Mutating a minibinder against a bacterial Rieske domain-containing protein

The target is a bacterial Rieske domain-containing protein, or one domain of it: MAEAFVAVAKISEIPVGQLKPVEVAGKRLLVCHTAEGFYAVDDTCTHDDGPLAEGWLEGNAIECPRHGARFDVTTGKVLCLPAAAPIKTYPTHVNGDEVQVNVG

The starting design is an 89-residue minibinder: GFERLLRMFEGMGPREALRFIREVGRALIRAVRRAGHVSSRERSEIYMFFVELKRQIKRQFAHDPEVQFELVEELKAARRAVREAIEAQ

Predicted complex (target, then binder):
Amino acid sequence: MAEAFVAVAKISEIPVGQLKPVEVAGKRLLVCHTAEGFYAVDDTCTHDDGPLAEGWLEGNAIECPRHGARFDVTTGKVLCLPAAAPIKTYPTHVNGDEVQVNVG
Amino acid sequence: GFERLLRMFEGMGPREALRFIREVGRALIRAVRRAGHVSSRERSEIYMFFVELKRQIKRQFAHDPEVQFELVEELKAARRAVREAIEAQ
């Protein structure tokens, strides 16, 4: 069976510490480049449903721009209030110079 | 207000932009400290200013990814410092 990994960006498009919103199969995702590698998460904050792409990536934490909810992009876990529910993460690899994401 | 600051930022070169971000960050920290308390609405307005400035950096320096990256990192640091000043109250 074929893997459903889809190329979403070149590595060079997302320097370390940065993030990029992408759309895969109708899903709005956020690709994050941390010191540990690339991670893909839902672009939607579970607290206020706003886009995380407008927020701030610090280490492995993504911070929502509106109320400062923070999530660990490697696990999806909530790091602080006001969020109470995790965000979904998606398998991600680098293949050559491409970042690829599997949305299931 | 914040609209004037965003207009002032337009047309700045990289070094001026970097200096502006630092100066605005420091000015906001001082203002937060003088106020003694920042309402939820005021906090939201401050946070949206940082979002708008990030958008402007990306537009204004779209063709220079190294400058864009450097300015966004400085803006992140300034925002963190302002958030800390608000939360200390």
């Amino acid at each position: 069976m074929a893997e459903a990994f889809v190329a979403v960006a070149k590595i060079s498009e997302i320097p370390v510490g940065q993030l990029k919103p992408v759309e895969v199969a109708g899903k709005r995702l956020l690709v994050c480049h941390t010191a540990e590698g690339f991670y893909a998460v839902d672009d939607t904050c579970t607290h206020d449903d706003g886009p995380l792409a407008e927020g701030w990536l610090e280490g492995n934490a993504i911070e929502c721009p509106r109320h400062g909810a923070r999530f660990d992009v490697t696990t999806g876990k909530v790091l602080c209030l006001p969020a109470a529910a995790p965000i979904k993460t998606y398998p991600t690899h680098v293949n050559g110079d491409e970042v690829q994401v599997n949305v299931g | 207000g914040f609209e004037r600051l965003l207009r002032m930022f337009e047309g700045m070169g990289p070094r001026e932009a970097l200096r502006f971000i630092r100066e605005v960050g420091r000015a906001l920290i001082r203002a937060v400290r003088r106020a003694g308390h920042v309402s939820s609405r005021e906090r939201s307005e401050i946070y949206m200013f940082f979002v708008e400035l990030k958008r402007q950096i990306k537009r204004q320096f779209a063709h220079d990814p190294e400058v864009q990256f450097e300015l966004v990192e400085e803006l992140k640091a300034a925002r963190r410092a302002v958030r800390e000043a608000i939360e200390a109250q």

Every structure and binding outcome described here is computed rather than measured.

The first mutant carries L75I and R79P in the binder's fourth helix. L75 and R79 both rest against target W56, and R79 also forms a salt bridge with target E63. The pair is predicted to diminish binding relative to the starting design, and no reliable bound arrangement emerges. Proline cannot keep the salt bridge and tends to break helices, making it the likelier culprit, though L75I may contribute.

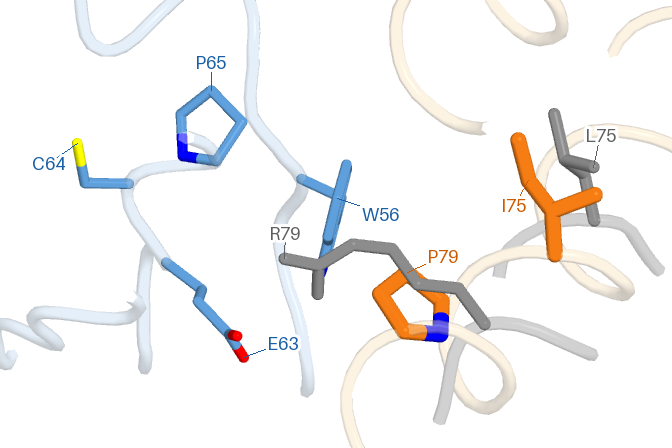
Binder mutations R79P and L75I beside target W56, E63 and P65, with old side chains in gray, new ones in orange and target residues in blue. Throughout, dashed lines are the polar contacts of just the one model drawn; the description keeps to bonds found in a majority of the models.

Next come F69Y, E73H, K76E and R83Y on the same helix. F69 lies against target P15 and Q18, E73 grazes target G17, K76 contacts target W56 and the L57 backbone, and R83 pairs with target E63 near R70. Together they are predicted to diminish binding. The binder's placement becomes uncertain, perhaps because two positive charges disappear beside acidic target residues and glutamate cannot donate lysine's hydrogen bond.

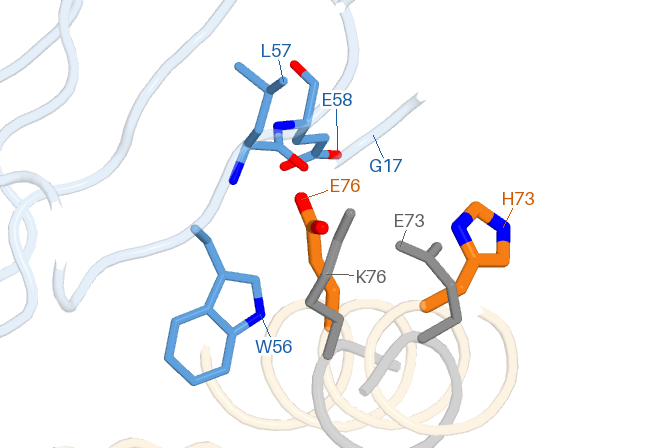
Binder mutations K76E and E73H near target G17, W56, L57 and E58.

Another mutant combines Y47R, R55Y, K76R and R80E. In the third helix, Y47 brushes target P65 and R66, and R55 pairs with target E54. In the fourth, K76 meets target W56 and L57, and R80 pairs with target E58. The prediction is diminished binding, without a dependable pose. Removing two salt bridges and placing an acid opposite target E58 could explain it.

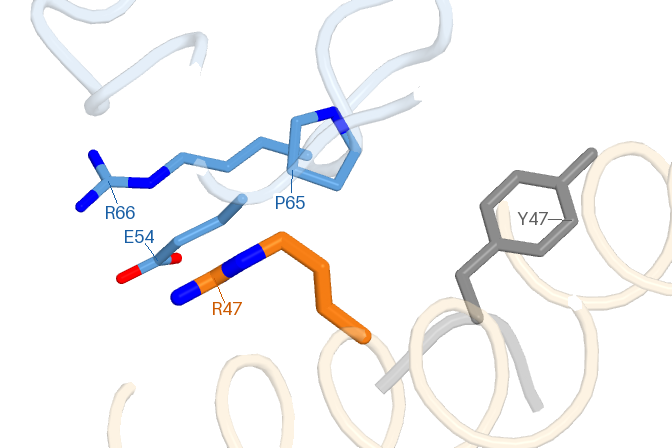
Binder mutation Y47R with target E54, P65 and R66.

R79H and R80I replace neighboring arginines, the first contacting target W56 and E63 and the second paired with target E58. This mutant is predicted to boost binding greatly and becomes the best design so far. H79 sits against both W56 and E63 and hydrogen-bonds to the latter, while I80 lies against E58. Binder R83 and E87 also gain packing and a salt bridge, respectively, with target R70. Shorter side chains may let the helix seat more closely, although neither mutation can be credited alone.

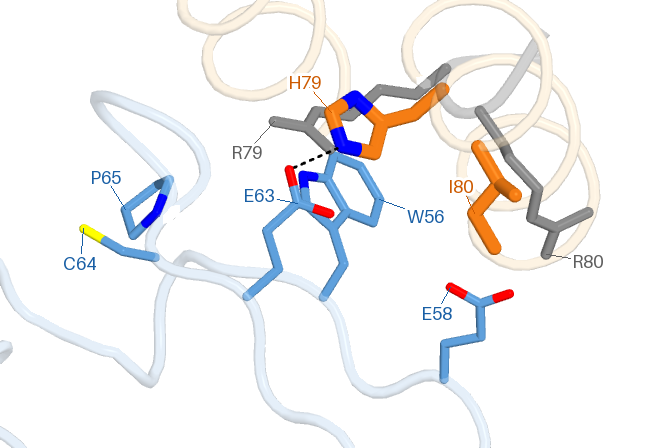
Binder mutations R79H and R80I facing target W56, E58 and E63.

With H79 and I80 carried forward, the next mutant adds Y47L, F50V, F69T and R83V. Y47 now rests on target H67 and G68, F50 on target W56 and F69 on target Q18, while R83 bridges target E58 and E63. These mutations are predicted to diminish binding sharply. No clear pose remains, plausibly because three aromatic rings and both of R83's salt bridges go at once.

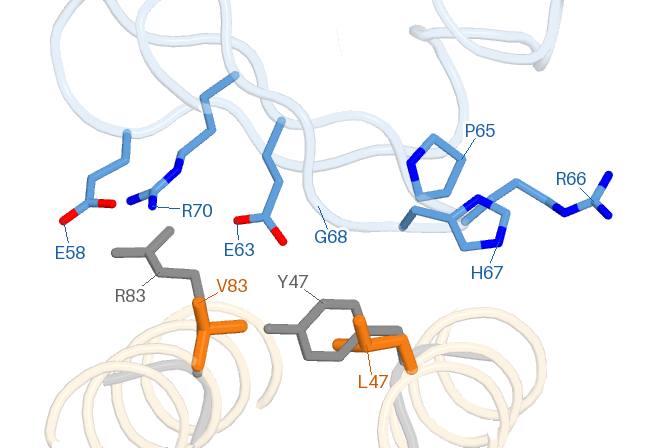
Binder mutations Y47L and R83V, laid onto the earlier pose, near target E58, E63, H67 and R70.

S44Y and K54L both fall in the third helix. S44 skims target R66 and H67, while binder K54 lies against target W56 and hydrogen-bonds to the backbone of target E54 and G55. Predicted binding is greatly diminished, and the binder has no well-defined position. Leucine cannot make those hydrogen bonds, though crowding by the new tyrosine is also possible.

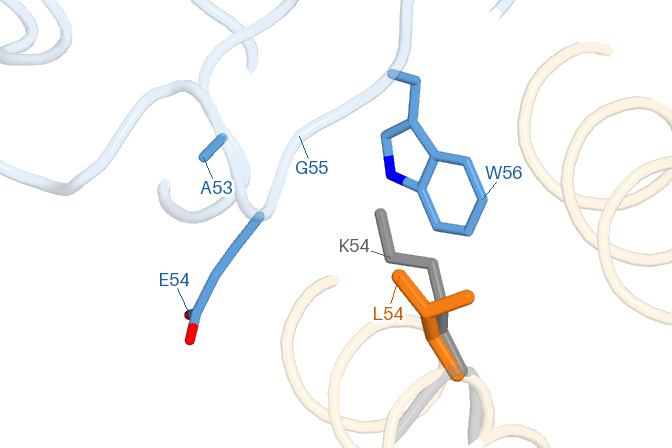
Binder mutation K54L, overlaid on the earlier pose, beside target E54, G55 and W56.

Of the residues changed by F2L, E73D and L75A, only L75 has a steady partner, target W56. The combination is predicted to diminish binding severely, leaving no trustworthy complex. Alanine may open a gap beside the tryptophan, and F2L in the first helix could disturb the binder's own fold.

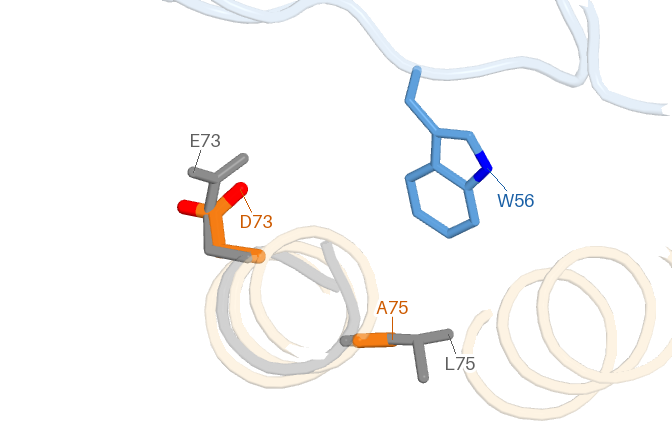
Binder mutations L75A and E73D, placed on the earlier pose, with target W56.

F50N and F69I exchange the rings that lie against target W56 and Q18, respectively. Predicted binding is essentially unchanged, and the mutations are not kept. Both new side chains only graze their partners, which suggests that close packing by these two phenylalanines is dispensable.

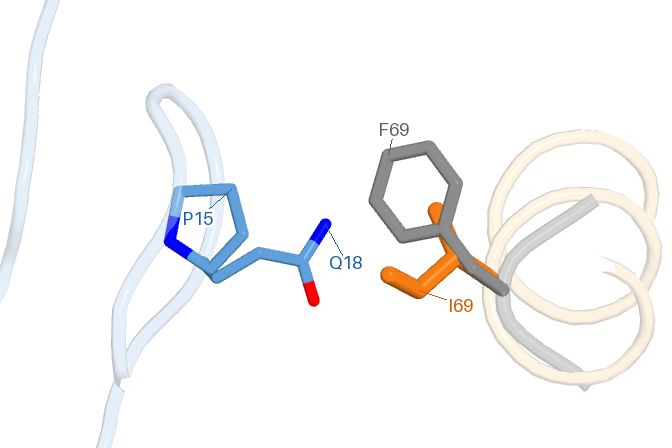
Binder mutation F69I next to target P15 and Q18.

In the mutant with R55Y, I80E and E87N, the affected contacts are R55's salt bridge with target E54, I80's packing against target E58 and E87's salt bridge with target R70. It is predicted to diminish binding heavily, and its placement is unresolved. As with the earlier R80E, repulsion from E58 is a plausible cause, here compounded by two lost charge pairs.

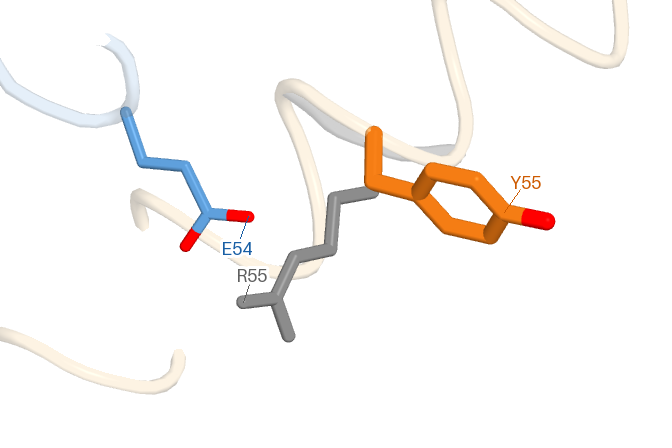
Binder mutation R55Y, superimposed on the earlier pose, opposite target E54.

H79D and E87A alter the histidine that meets target W56 and E63 and the glutamate paired with target R70. The computed effect is to diminish binding greatly, with no credible docking. Aspartate would probably repel E63 and cover less of W56, while alanine cannot form a salt bridge.

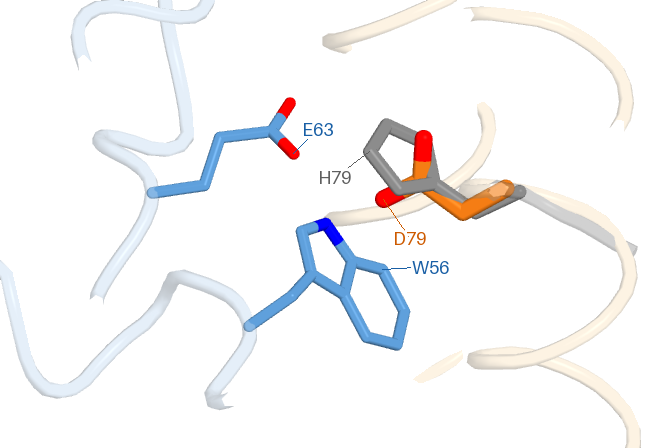
Binder mutation H79D, laid onto the earlier pose, with target W56 and E63.

S44N, Y47F, L75Y and H79I come together. S44 and Y47 face the target loop from R66 to G68, L75 and H79 touch target W56, and H79 also hydrogen-bonds to target E63. The set is predicted to diminish binding strongly, and no bound geometry can be trusted. Isoleucine offers no side-chain hydrogen bond, and tyrosine may be too bulky at position 75, but the four effects cannot be separated.

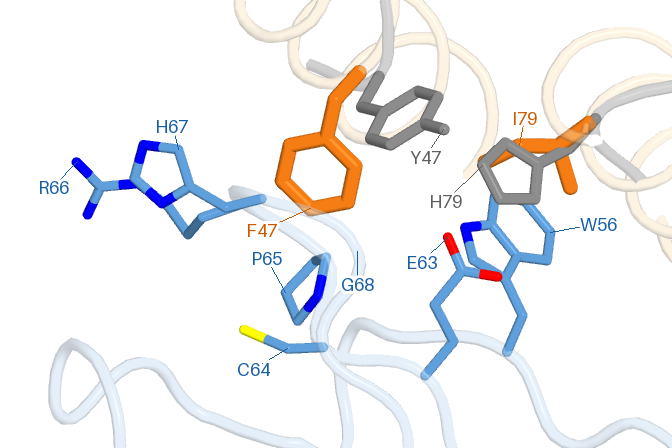
Binder mutations Y47F and H79I, overlaid on the earlier pose, near target W56, E63, H67 and G68.

The next mutant has Y47H, R83N and E87Q. Y47 contacts target H67 and G68, while R83 and E87 between them engage target E58, E63 and R70. Binding is expected to be much diminished, and the pose is uncertain. Neutral amides probably cannot stand in for this network of charges.

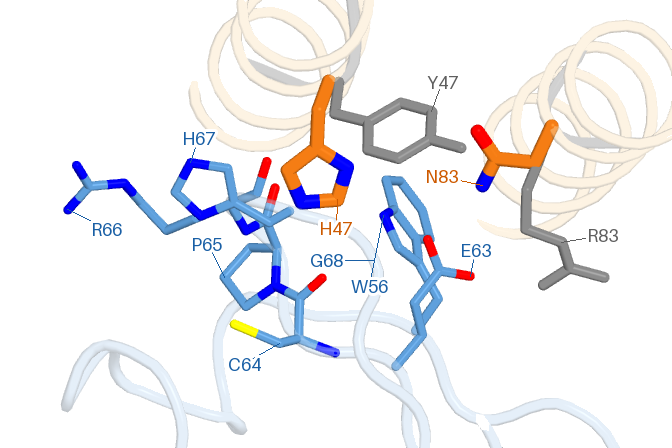
Binder mutations Y47H and R83N, placed on the earlier pose, near target E63, H67 and G68.

Y47E, V51L and R83W change the tyrosine on target H67 and G68, the valine on target P65 and the arginine bridging target E58 and E63. They are predicted to diminish binding by a wide margin, leaving no settled interface. Losing R83's charge is again a candidate cause, as is a poorer fit against the target loop.

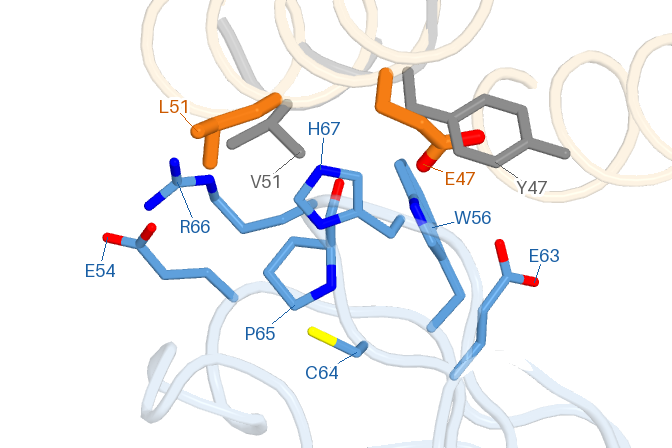
Binder mutations Y47E and V51L, superimposed on the earlier pose, near target E54, P65 and H67.

R15E in the second helix joins Q68M, E73D and V82T in the fourth, all at positions without steady target contact. This mutant is predicted to boost binding, and all four mutations pass into the best design so far. D73 now hydrogen-bonds to target Q18, while the other three still lack steady partners. That bond is the visible candidate for the gain, though it is not isolated. E73D also accompanies F2L and L75A in an earlier loss, so any benefit apparently cannot offset those changes.

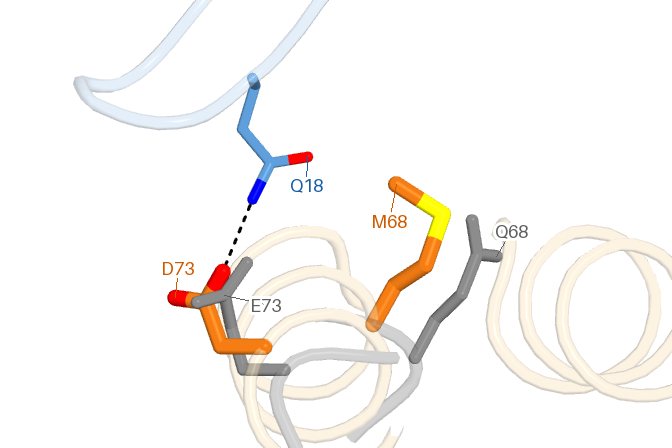
Binder mutations E73D and Q68M with target Q18.

On that background, E70A, V72I and E84D modify the fourth helix. Binder E70 has no steady partner, V72 lightly touches target Q18, and E84 sits near the like charge of target E58. The prediction is a boost in binding, making this the best design so far. I72 brushes both Q18 and W56 on the target, while A70 and D84 make no steady contact. The shorter acid may ease repulsion from E58, and isoleucine may add a little packing.

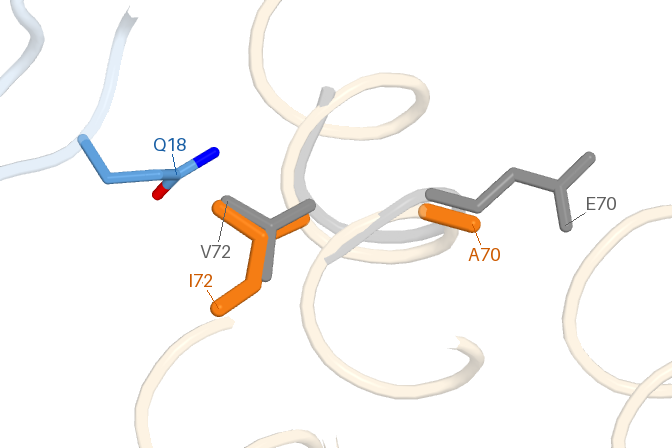
Binder mutations V72I and E70A with target Q18.

R43K and R83E replace one arginine that grazes target H67 and another that bridges target E58 and E63 while lying against R70. They are predicted to diminish binding drastically, with no reliable pose. Since R43K is conservative, the charge reversal is the likelier cause: any attraction to target R70 seems outweighed by the two nearby glutamates.

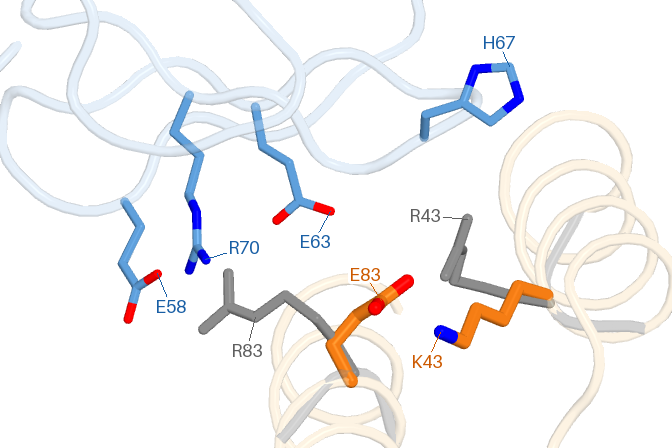
Binder mutations R83E and R43K, laid onto the earlier pose, near target E58, E63, H67 and R70.

Y47V is paired with H79F. At this stage Y47 loosely touches target E63 and the loop from P65 to G68, and H79 retains its contacts with target W56 and E63. Predicted binding is greatly diminished. V47 rests on target P65, and F79 keeps W56 but loses E63. Binder F50 comes off the tryptophan, binder K54 trades its contacts with target E54 for a backbone bond to A53, and binder R55 approaches the like charge of target R66. A ring alone seems insufficient at position 79, although Y47V may share responsibility for the shift.

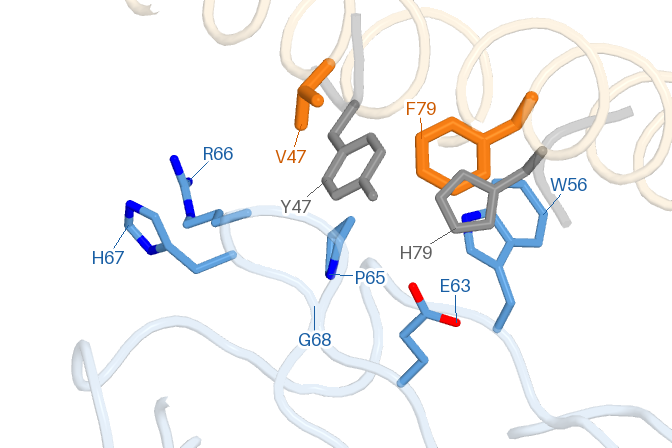
Binder mutations H79F and Y47V beside target W56, E63, P65 and R66.

R34E and E52R reverse charges in the second and third helices, where neither residue steadily contacts the target. They are predicted to leave binding about the same and are not carried forward. Neither new side chain finds a partner, which probably explains the indifference, although binder K54 gains a hydrogen bond to the backbone of target A53.

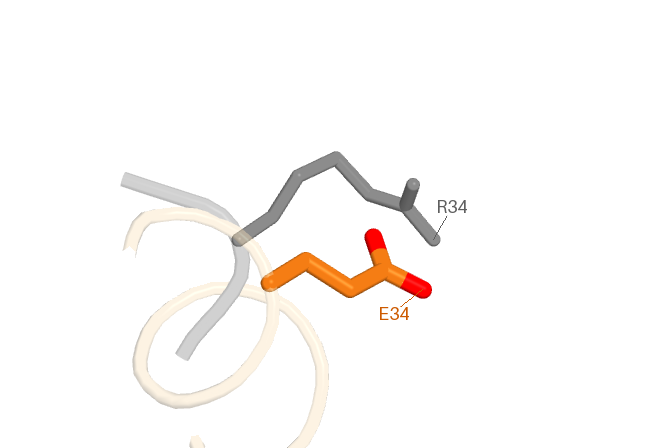
Binder mutation R34E, with no target residue close enough to be drawn.

F50L, V51A, I80V and E87T make four side chains smaller. F50 contacts target W56, V51 target E54 and P65, I80 target E58, and E87 target R70. The mutant is predicted to diminish binding. L50, A51 and V80 make only glancing contacts, and T87 loses the salt bridge. Binder K54 moves a backbone hydrogen bond from target E54 to A53, and binder R55 gains packing against E54. Several loosened contacts probably add up to the loss.

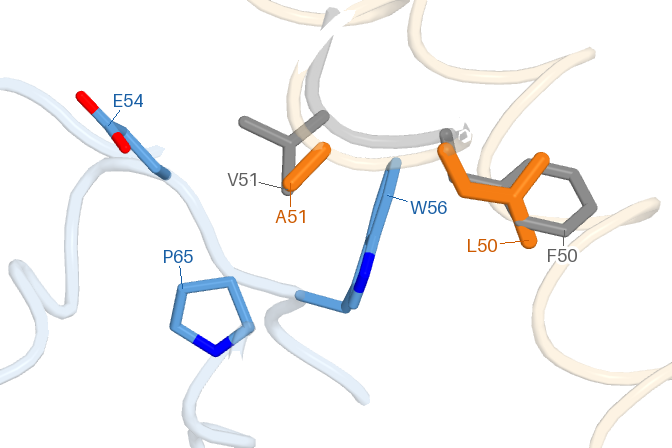
Binder mutations V51A and F50L near target E54, W56 and P65.

The best design overall carries R15E, Q68M, E70A, V72I, E73D, R79H, R80I, V82T and E84D. Together these are predicted to boost binding greatly over the start, with a confidently modelled interface. Its sequence is: GFERLLRMFEGMGPEEALRFIREVGRALIRAVRRAGHVSSRERSEIYMFFVELKRQIKRQFAHDPEVMFALIDELKAAHIATRDAIEAQ

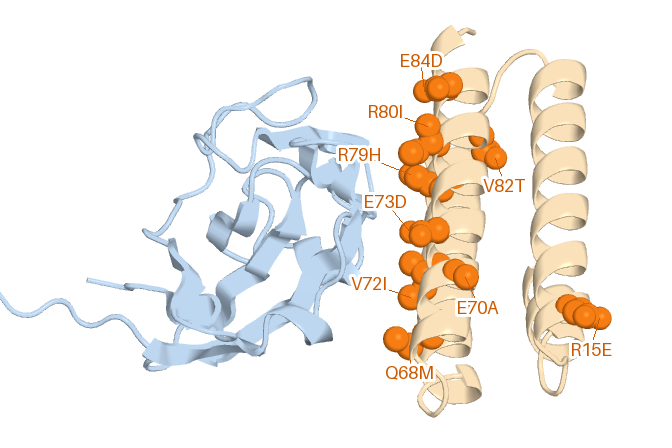
The whole final complex, with the target in pale blue, the binder in pale orange and side chains that differ from the start as orange spheres.

The predictions favor a binder that surrounds target W56 and complements the charges around it, though every mutant changes several residues, so individual preferences are inferences. Binder K54, L75, K76 and H79 carry the packing around the tryptophan, with both lysines also bonding to the target backbone. Position 79 appears to suit histidine, which packs while hydrogen-bonding to target E63, and position 80 an uncharged isoleucine against target E58. Arginine is favored at 83 for target E58 and E63 and at 55 for target E54, with glutamate at 87 for target R70. Binder V51 on target P65 and D73 on target Q18 add support, while the rings at 50 and 69 look replaceable.

The predictions argue against acids at binder positions 76, 79, 80 and 83, proline within the fourth helix, large size changes at 75, a nonpolar residue at 54, and shrinking many contact residues at once.